The target is a YpoC-like domain-containing protein from Sporosarcina, possibly a single domain of it.

Target sequence: MLNYKNRDHEVLNSYWDKWLGLSDEIAAALKQKDRKVVPLMETAINNYSEMLSSFVFIEPTAVEDTSQAIEPLNGHERLLFIREKMNREFAYIQLKALYSEAQKKAVSLLARNMIKSR

Starting nanobody, numbered sequentially along the chain: QVQLQESGGGLVQAGGSLRLSCAASGSISSKAPMGWYRQAPGKQRELVAAITSSGLTRYANSVKGRFTISRDNAANTVYLQMNSLKPEDTAVYYCNVFEYSVDGGFQDYWGQGTQVTVSS

Here is the predicted structure of the unmutated complex.
Amino acid sequence: MLNYKNRDHEVLNSYWDKWLGLSDEIAAALKQKDRKVVPLMETAINNYSEMLSSFVFIEPTAVEDTSQAIEPLNGHERLLFIREKMNREFAYIQLKALYSEAQKKAVSLLARNMIKSR
Amino acid sequence: QVQLQESGGGLVQAGGSLRLSCAASGSISSKAPMGWYRQAPGKQRELVAAITSSGLTRYANSVKGRFTISRDNAANTVYLQMNSLKPEDTAVYYCNVFEYSVDGGFQDYWGQGTQVTVSS
């Protein structure tokens, strides 16, 4: 079917929409000092990891330039730090930044790939 | 434990066709992209084609229009249909999976390779 490229945008939007819902719940839990912030952050981190895995997009280039199509700059180190501090507001702020950066890179990757697929 | 099992390589005359298969097993996300690389003697390994779980594809310029990558997400299996083969397509073809994990970052997994030889 001609719509399988639109499916990548649907997959990206699925991860993004799940994040938006989790983000609202995390913000509320932080404000209320509710301990459910930790399992919510865990869920958001897992959703982020699945999003990165789904969009590890390999350019048709040399092997050494593969693997990080949508991962933000220093993303792995930042994510490890976030996981160590999941009950802290600044960890939530950092996770929000990772999501925004990855989402922007994913949108750019999909637009670039549509142009190149001519 | 991740295992990639390739099949379908062999000897074929120029202009012929081959279909490669690679089944992934173990703890690999069904959402991870899969792909094919190749390496000819004396050359660097190069990407041939890649496909996401949603069906987005990428091809090396040298194979566009001749090769088609596809996948069966339920079986974690990727295929490469190679048509109009040329002697310069002669190489070892490797199946590959790249995925992200929280602990390790990006991880790559490789098959052992299958020889494709195209005679003139």

Every structure and binding effect described here is a computational prediction, not a measurement.

## Mutant 1: S29G and G105S

S29G and G105S are evaluated together against the starting design, the first incumbent, and the predicted effect on binding is strongly unfavorable. Binder Ser29, in CDR1, has no stable contact to lose, but Gly105 in CDR3 hydrogen-bonds through its backbone to target His76. The mutant cannot be placed reliably. A side chain at 105 may crowd that approach, or Gly29 may loosen CDR1.

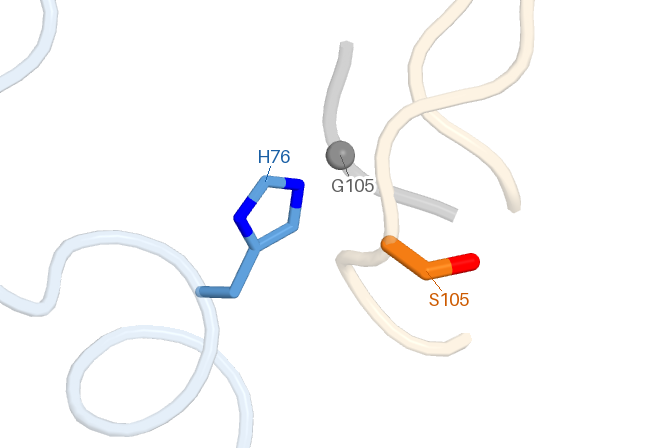
G105S beside target His76, with the old side chain in gray, the new one in orange and target residues in blue. Here and below, any dashes link polar atoms that lie close in one sampled model; the text goes by what most predictions agree on, which may be fewer bonds.

## Mutant 2: T57F and Y100N

The variant with T57F and Y100N is predicted to be sharply affinity-lowering. Binder Thr57, in CDR2, only grazes target Tyr4. Tyr100, in CDR3, rests against target Ser49, Leu52 and Leu79, with a backbone hydrogen bond to Ser53. No dependable pose emerges. Small, polar asparagine probably cannot cover those leucines, though Phe57 may share the blame.

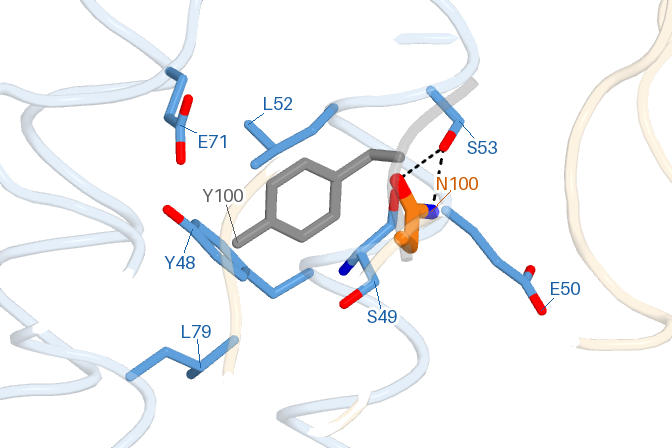
Y100N among target Ser49, Leu52, Ser53 and Leu79.

## Mutant 3: N96D and E99D

With N96D and E99D, the modelled interaction is severely undermined. At the base of the binder's CDR3, Asn96 has no lasting target contact and Glu99 just brushes target Ser53, yet the mutant's placement is uncertain. The contacts do not explain this; the edits may disturb the loop's support.

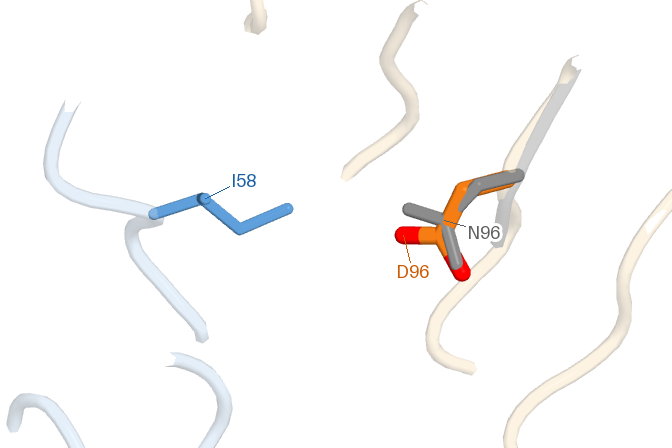
N96D near target Ile58, with the mutant laid onto the incumbent's pose.

## Mutant 4: L56M and R58M

Were the binder to take on L56M and R58M, the expected result would be a large loss of binding. In CDR2, Leu56 lies against target Asp8, while Arg58 contacts target Phe57 and hydrogen-bonds to Asn113. The mutant has no convincing pose. Methionine cannot donate arginine's hydrogen bonds, a plausible cause, but neither edit is tested alone.

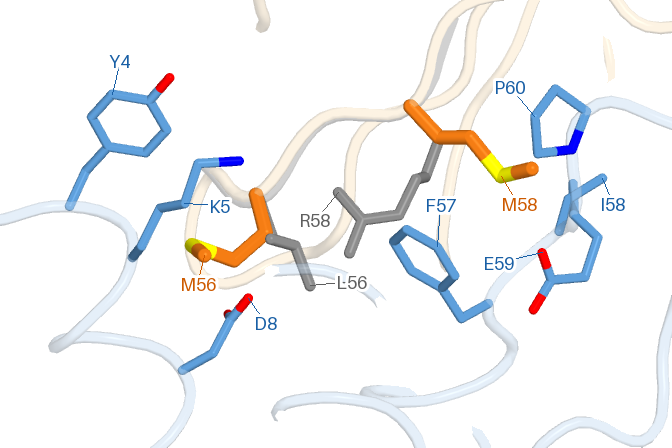
L56M and R58M near target Asp8, Phe57 and Ile58, laid onto the incumbent's pose.

## Mutant 5: G55I and Y100Q

Introducing G55I and Y100Q is predicted to lower binding steeply. Binder Gly55 sits at the fringe of target Tyr4, and Tyr100 covers target Leu52 and Leu79. The complex cannot be modelled with confidence. Glutamine lacks the ring's broad surface, and branched isoleucine could also strain the CDR2 turn.

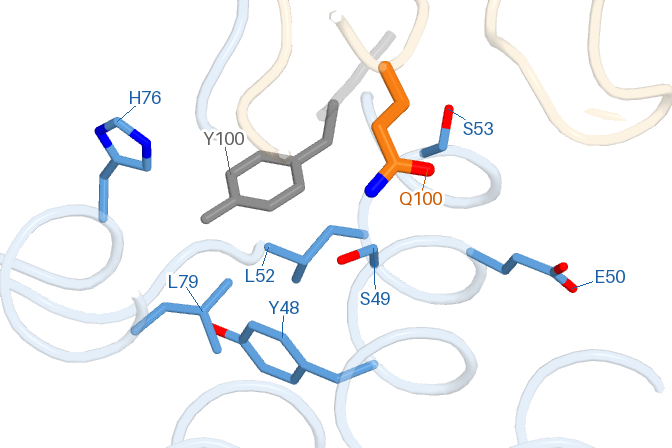
Y100Q near target Ser49, Leu52 and Leu79, laid onto the incumbent's pose.

## Mutant 6: D108N

D108N is evaluated alone, and the predicted effect on binding is favorable. Late in the binder's CDR3, Asp108 makes no consistent contact, whereas Asn108 settles against target Thr66. That target loop also carries Glu64 and Asp65, so removing a negative charge may ease the approach. The gain comes despite a lost hydrogen bond from binder Ser54 to target Asp8. This mutant becomes the incumbent.

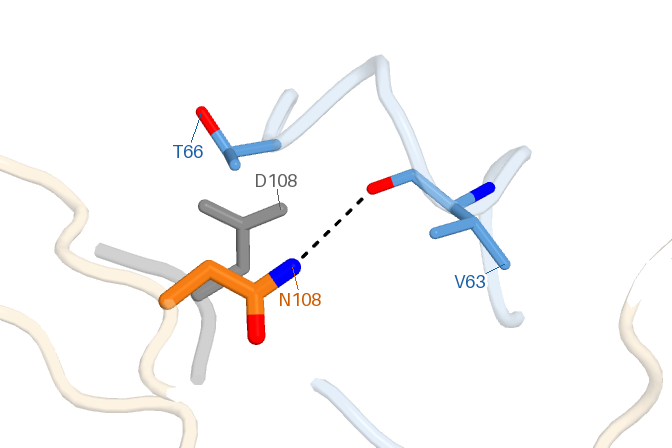
D108N beside target Val63 and Thr66.

## Mutant 7: G104L

Variant G104L is predicted to be affinity-preserving. Glycine and leucine at this CDR3 position both merely skim target His76, suggesting room for a side chain but little for it to grip. The incumbent stays.

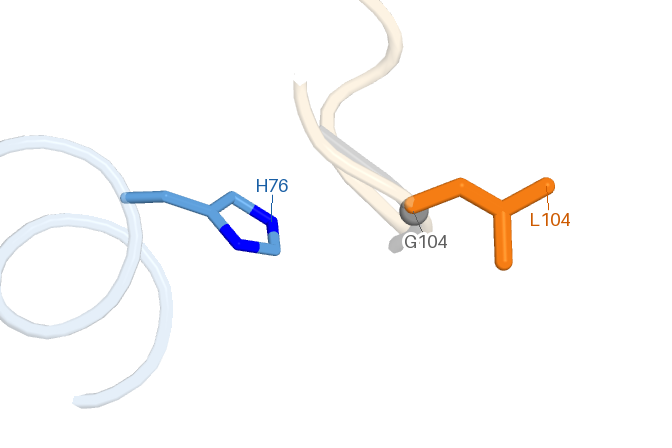
G104L beside target His76.

## Mutant 8: Y100Q and G104Y

With Y100Q and G104Y, the computed interaction is badly weakened, and no reliable pose remains. In the incumbent, binder Tyr100 adds a hydrogen bond to target Glu71 to its earlier contacts, while Gly104 is marginal to target His76. Y100Q has now fared poorly with different partners, which points toward the missing ring without clearing Tyr104.

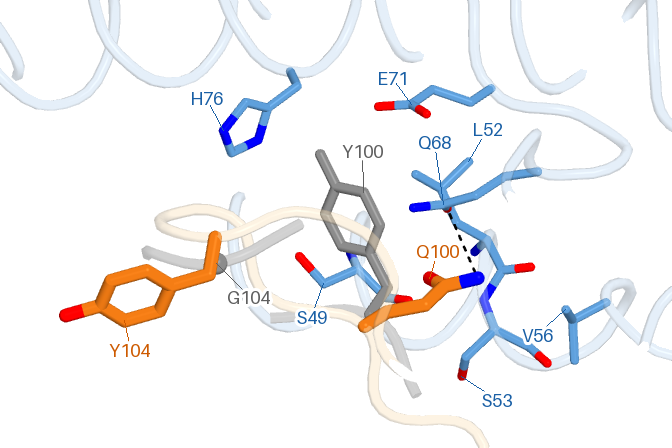
Y100Q and G104Y near target Leu52, Ser53, Glu71 and His76.

## Mutant 9: D103A and F106L

Were the binder to adopt D103A and F106L, predicted binding would be essentially unchanged. In CDR3, Asp103 forms a salt bridge with target Arg83; alanine only brushes His76 and Leu80. Phe106 spans target Val56, Thr66, Gln68 and Glu71, of which leucine keeps Gln68. Neither the bridge nor this ring seems essential, although the lost contacts would suggest a cost. The edits are not kept.

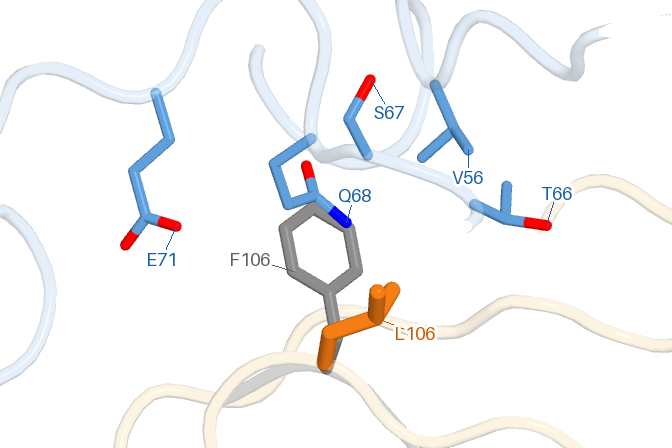
F106L near target Val56, Thr66, Gln68 and Glu71.

## Mutant 10: E99Y and V102E

Introducing E99Y and V102E is expected to reduce binding greatly. Binder residue 99 stays marginal to target Ser53 either way. Val102, in CDR3, nestles against target Ile45, Leu79 and Arg83, and its backbone hydrogen-bonds to His76. Glutamate keeps Ile45 and Arg83 but loses Leu79 and the backbone bond, and forms no salt bridge. A charge probably suits this hydrophobic spot poorly, though Tyr99 may contribute.

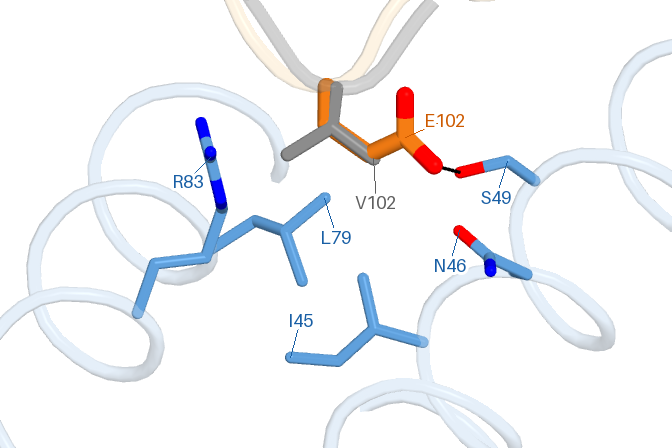
V102E among target Ile45, Leu79 and Arg83.

## Mutant 11: R58W

R58W is assessed for its effect on binding, and the prediction is unfavorable. Binder Arg58 now lies along target Phe57 and Ile58 and hydrogen-bonds to the Ile58 backbone. Tryptophan retains only Phe57. This isolated edit suggests that a long, flexible donor serves the exposed backbone better than aromatic bulk.

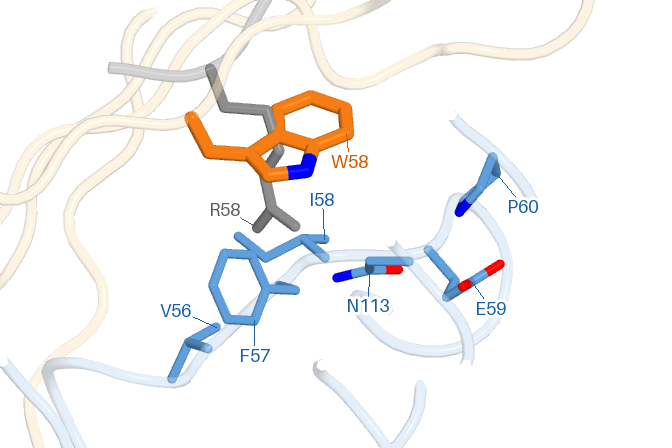
R58W beside target Phe57, Ile58 and Pro60.

## Mutant 12: F98W and Y100V

The variant carrying F98W and Y100V is predicted to be strongly affinity-lowering, with no trustworthy pose. Binder Phe98, in CDR3, contacts target Val56 and Thr66, where tryptophan may be too large. Valine at 100 is hydrophobic but short and cannot hydrogen-bond to target Glu71, so hydrophobicity alone may not replace tyrosine.

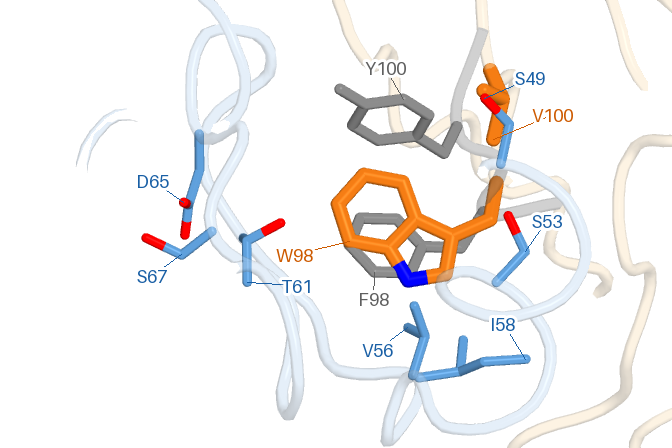
F98W and Y100V near target Ser49, Ser53 and Val56.

## Mutant 13: F98L

With F98L, the modelled interaction is largely undisturbed. Leucine keeps target Val56 and gives up Thr66, while binder Phe106 picks up target Leu52. Position 98 apparently needs no aromatic ring. The incumbent is retained.

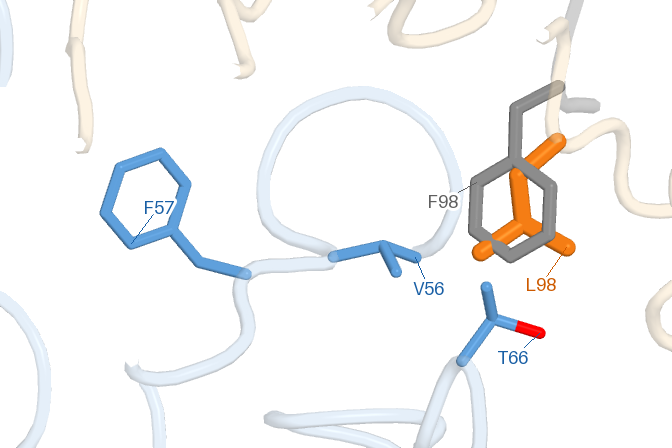
F98L near target Val56, Phe57 and Thr66.

## Mutant 14: S53R and F98P

Were the binder to take on S53R and F98P, the predicted result would be improved binding. In CDR2, Ser53 has no persistent contact, whereas arginine reaches target Glu50 and forms a salt bridge. Pro98 keeps target Val56 and trades Thr66 for Phe57, which binder framework residue Leu47 now also meets. Charge pairing and a more compact, rigid CDR3 base could each help. Both edits enter the incumbent.

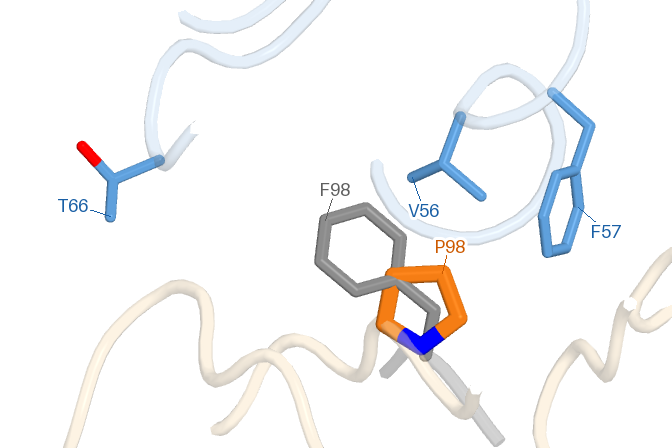
F98P near target Val56, Phe57 and Thr66.

## Mutant 15: R53I and V102M

Introducing R53I and V102M is predicted to cut binding substantially. Binder Ile53 touches target Ser54 but forfeits the Glu50 salt bridge. Met102, like glutamate before it, keeps target Ile45 and Arg83 while losing Leu79 and the backbone bond to His76. Methionine is uncharged, so valine's short, branched shape may be what matters, although the lost bridge confounds the comparison.

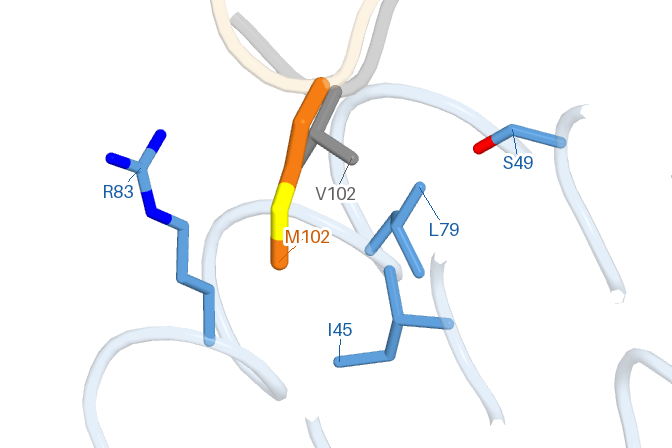
V102M among target Ile45, Leu79 and Arg83.

## Mutant 16: F106K and N108D

F106K and N108D are evaluated together, and the predicted effect on binding is highly unfavorable. Binder Phe106 now leans on target Leu52 and Val56, and Asn108 skirts target Glu64, Asp65 and Thr66. The mutant's position is unresolved. Lysine likely suits the hydrophobic patch poorly, while aspartate restores the acid whose removal helped earlier.

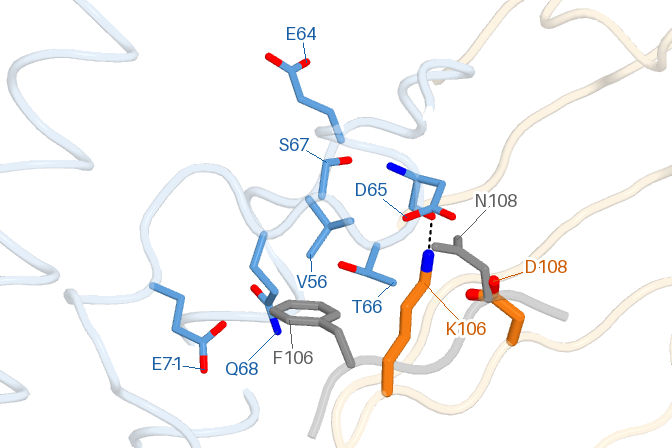
F106K and N108D near target Val56, Glu64, Asp65 and Thr66.

## Mutant 17: K31G and G104L

The variant with K31G and G104L is predicted to be affinity-enhancing, and both edits are kept. Binder Lys31, in CDR1, initially engaged target Tyr15 and Glu50, but has no stable contact in the incumbent, and neither does glycine. Leu104 still only skims target His76.

The changes appear elsewhere. Binder Pro33 gains target Ser54, and binder Thr52 gains target Phe57 and Ile58. Binder Arg53 loses packing against Glu50 but keeps its salt bridge, Leu56 leaves target Arg7, and Arg58 loses a salt bridge to target Asp8. Gly31 may let the loops reseat, since G104L alone was neutral, but that test used an earlier incumbent and credit remains uncertain.

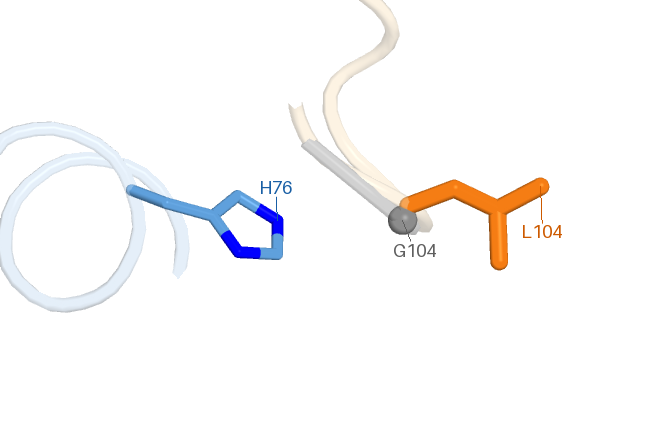
G104L beside target His76.

## What the target asks of a binder

The best design overall is mutant 17, carrying K31G, S53R, F98P, G104L and D108N. Its interface is modelled with confidence, and it is predicted to bind far better than the start.

Final sequence: QVQLQESGGGLVQAGGSLRLSCAASGSISSGAPMGWYRQAPGKQRELVAAITRSGLTRYANSVKGRFTISRDNAANTVYLQMNSLKPEDTAVYYCNVPEYSVDLGFQNYWGQGTQVTVSS

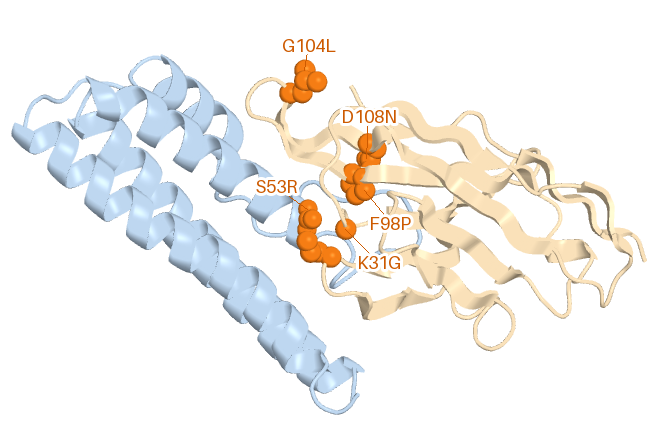
The final complex, with the target in pale blue, the binder in pale orange and side chains that differ from the start as orange spheres.

The predictions favor a CDR3 fitted to the target's helical surface at Ile45, Leu52 and Leu79. Binder Tyr100 supplies a broad ring and a hydrogen bond to target Glu71, Val102 supplies compact hydrophobic packing, and the backbones of Val102 and Gly105 engage target His76. Every mutant altering 100, 102 or 105 fares far worse, though each carries another edit too.

The target's Val56–Pro60 loop favors nonpolar cover, provided by binder Pro33, Tyr37, Leu47, Ala50, Thr52, Pro98 and Phe106, with Arg58 as a donor to the target's Ile58 backbone. Positions 98 and 106 tolerate leucine. Around this core, the predictions favor arginine at binder 53 opposite target Glu50 and neutral asparagine at 108 near the acidic loop. Position 104 accepts glycine or leucine, and the salt bridge from binder Asp103 to target Arg83 appears dispensable.

The choices to avoid, on these predictions, are replacing Tyr100 with a smaller residue, lengthening Val102, placing charge against the hydrophobic patches, exchanging Arg58 for methionine or tryptophan, and returning an acid to 108.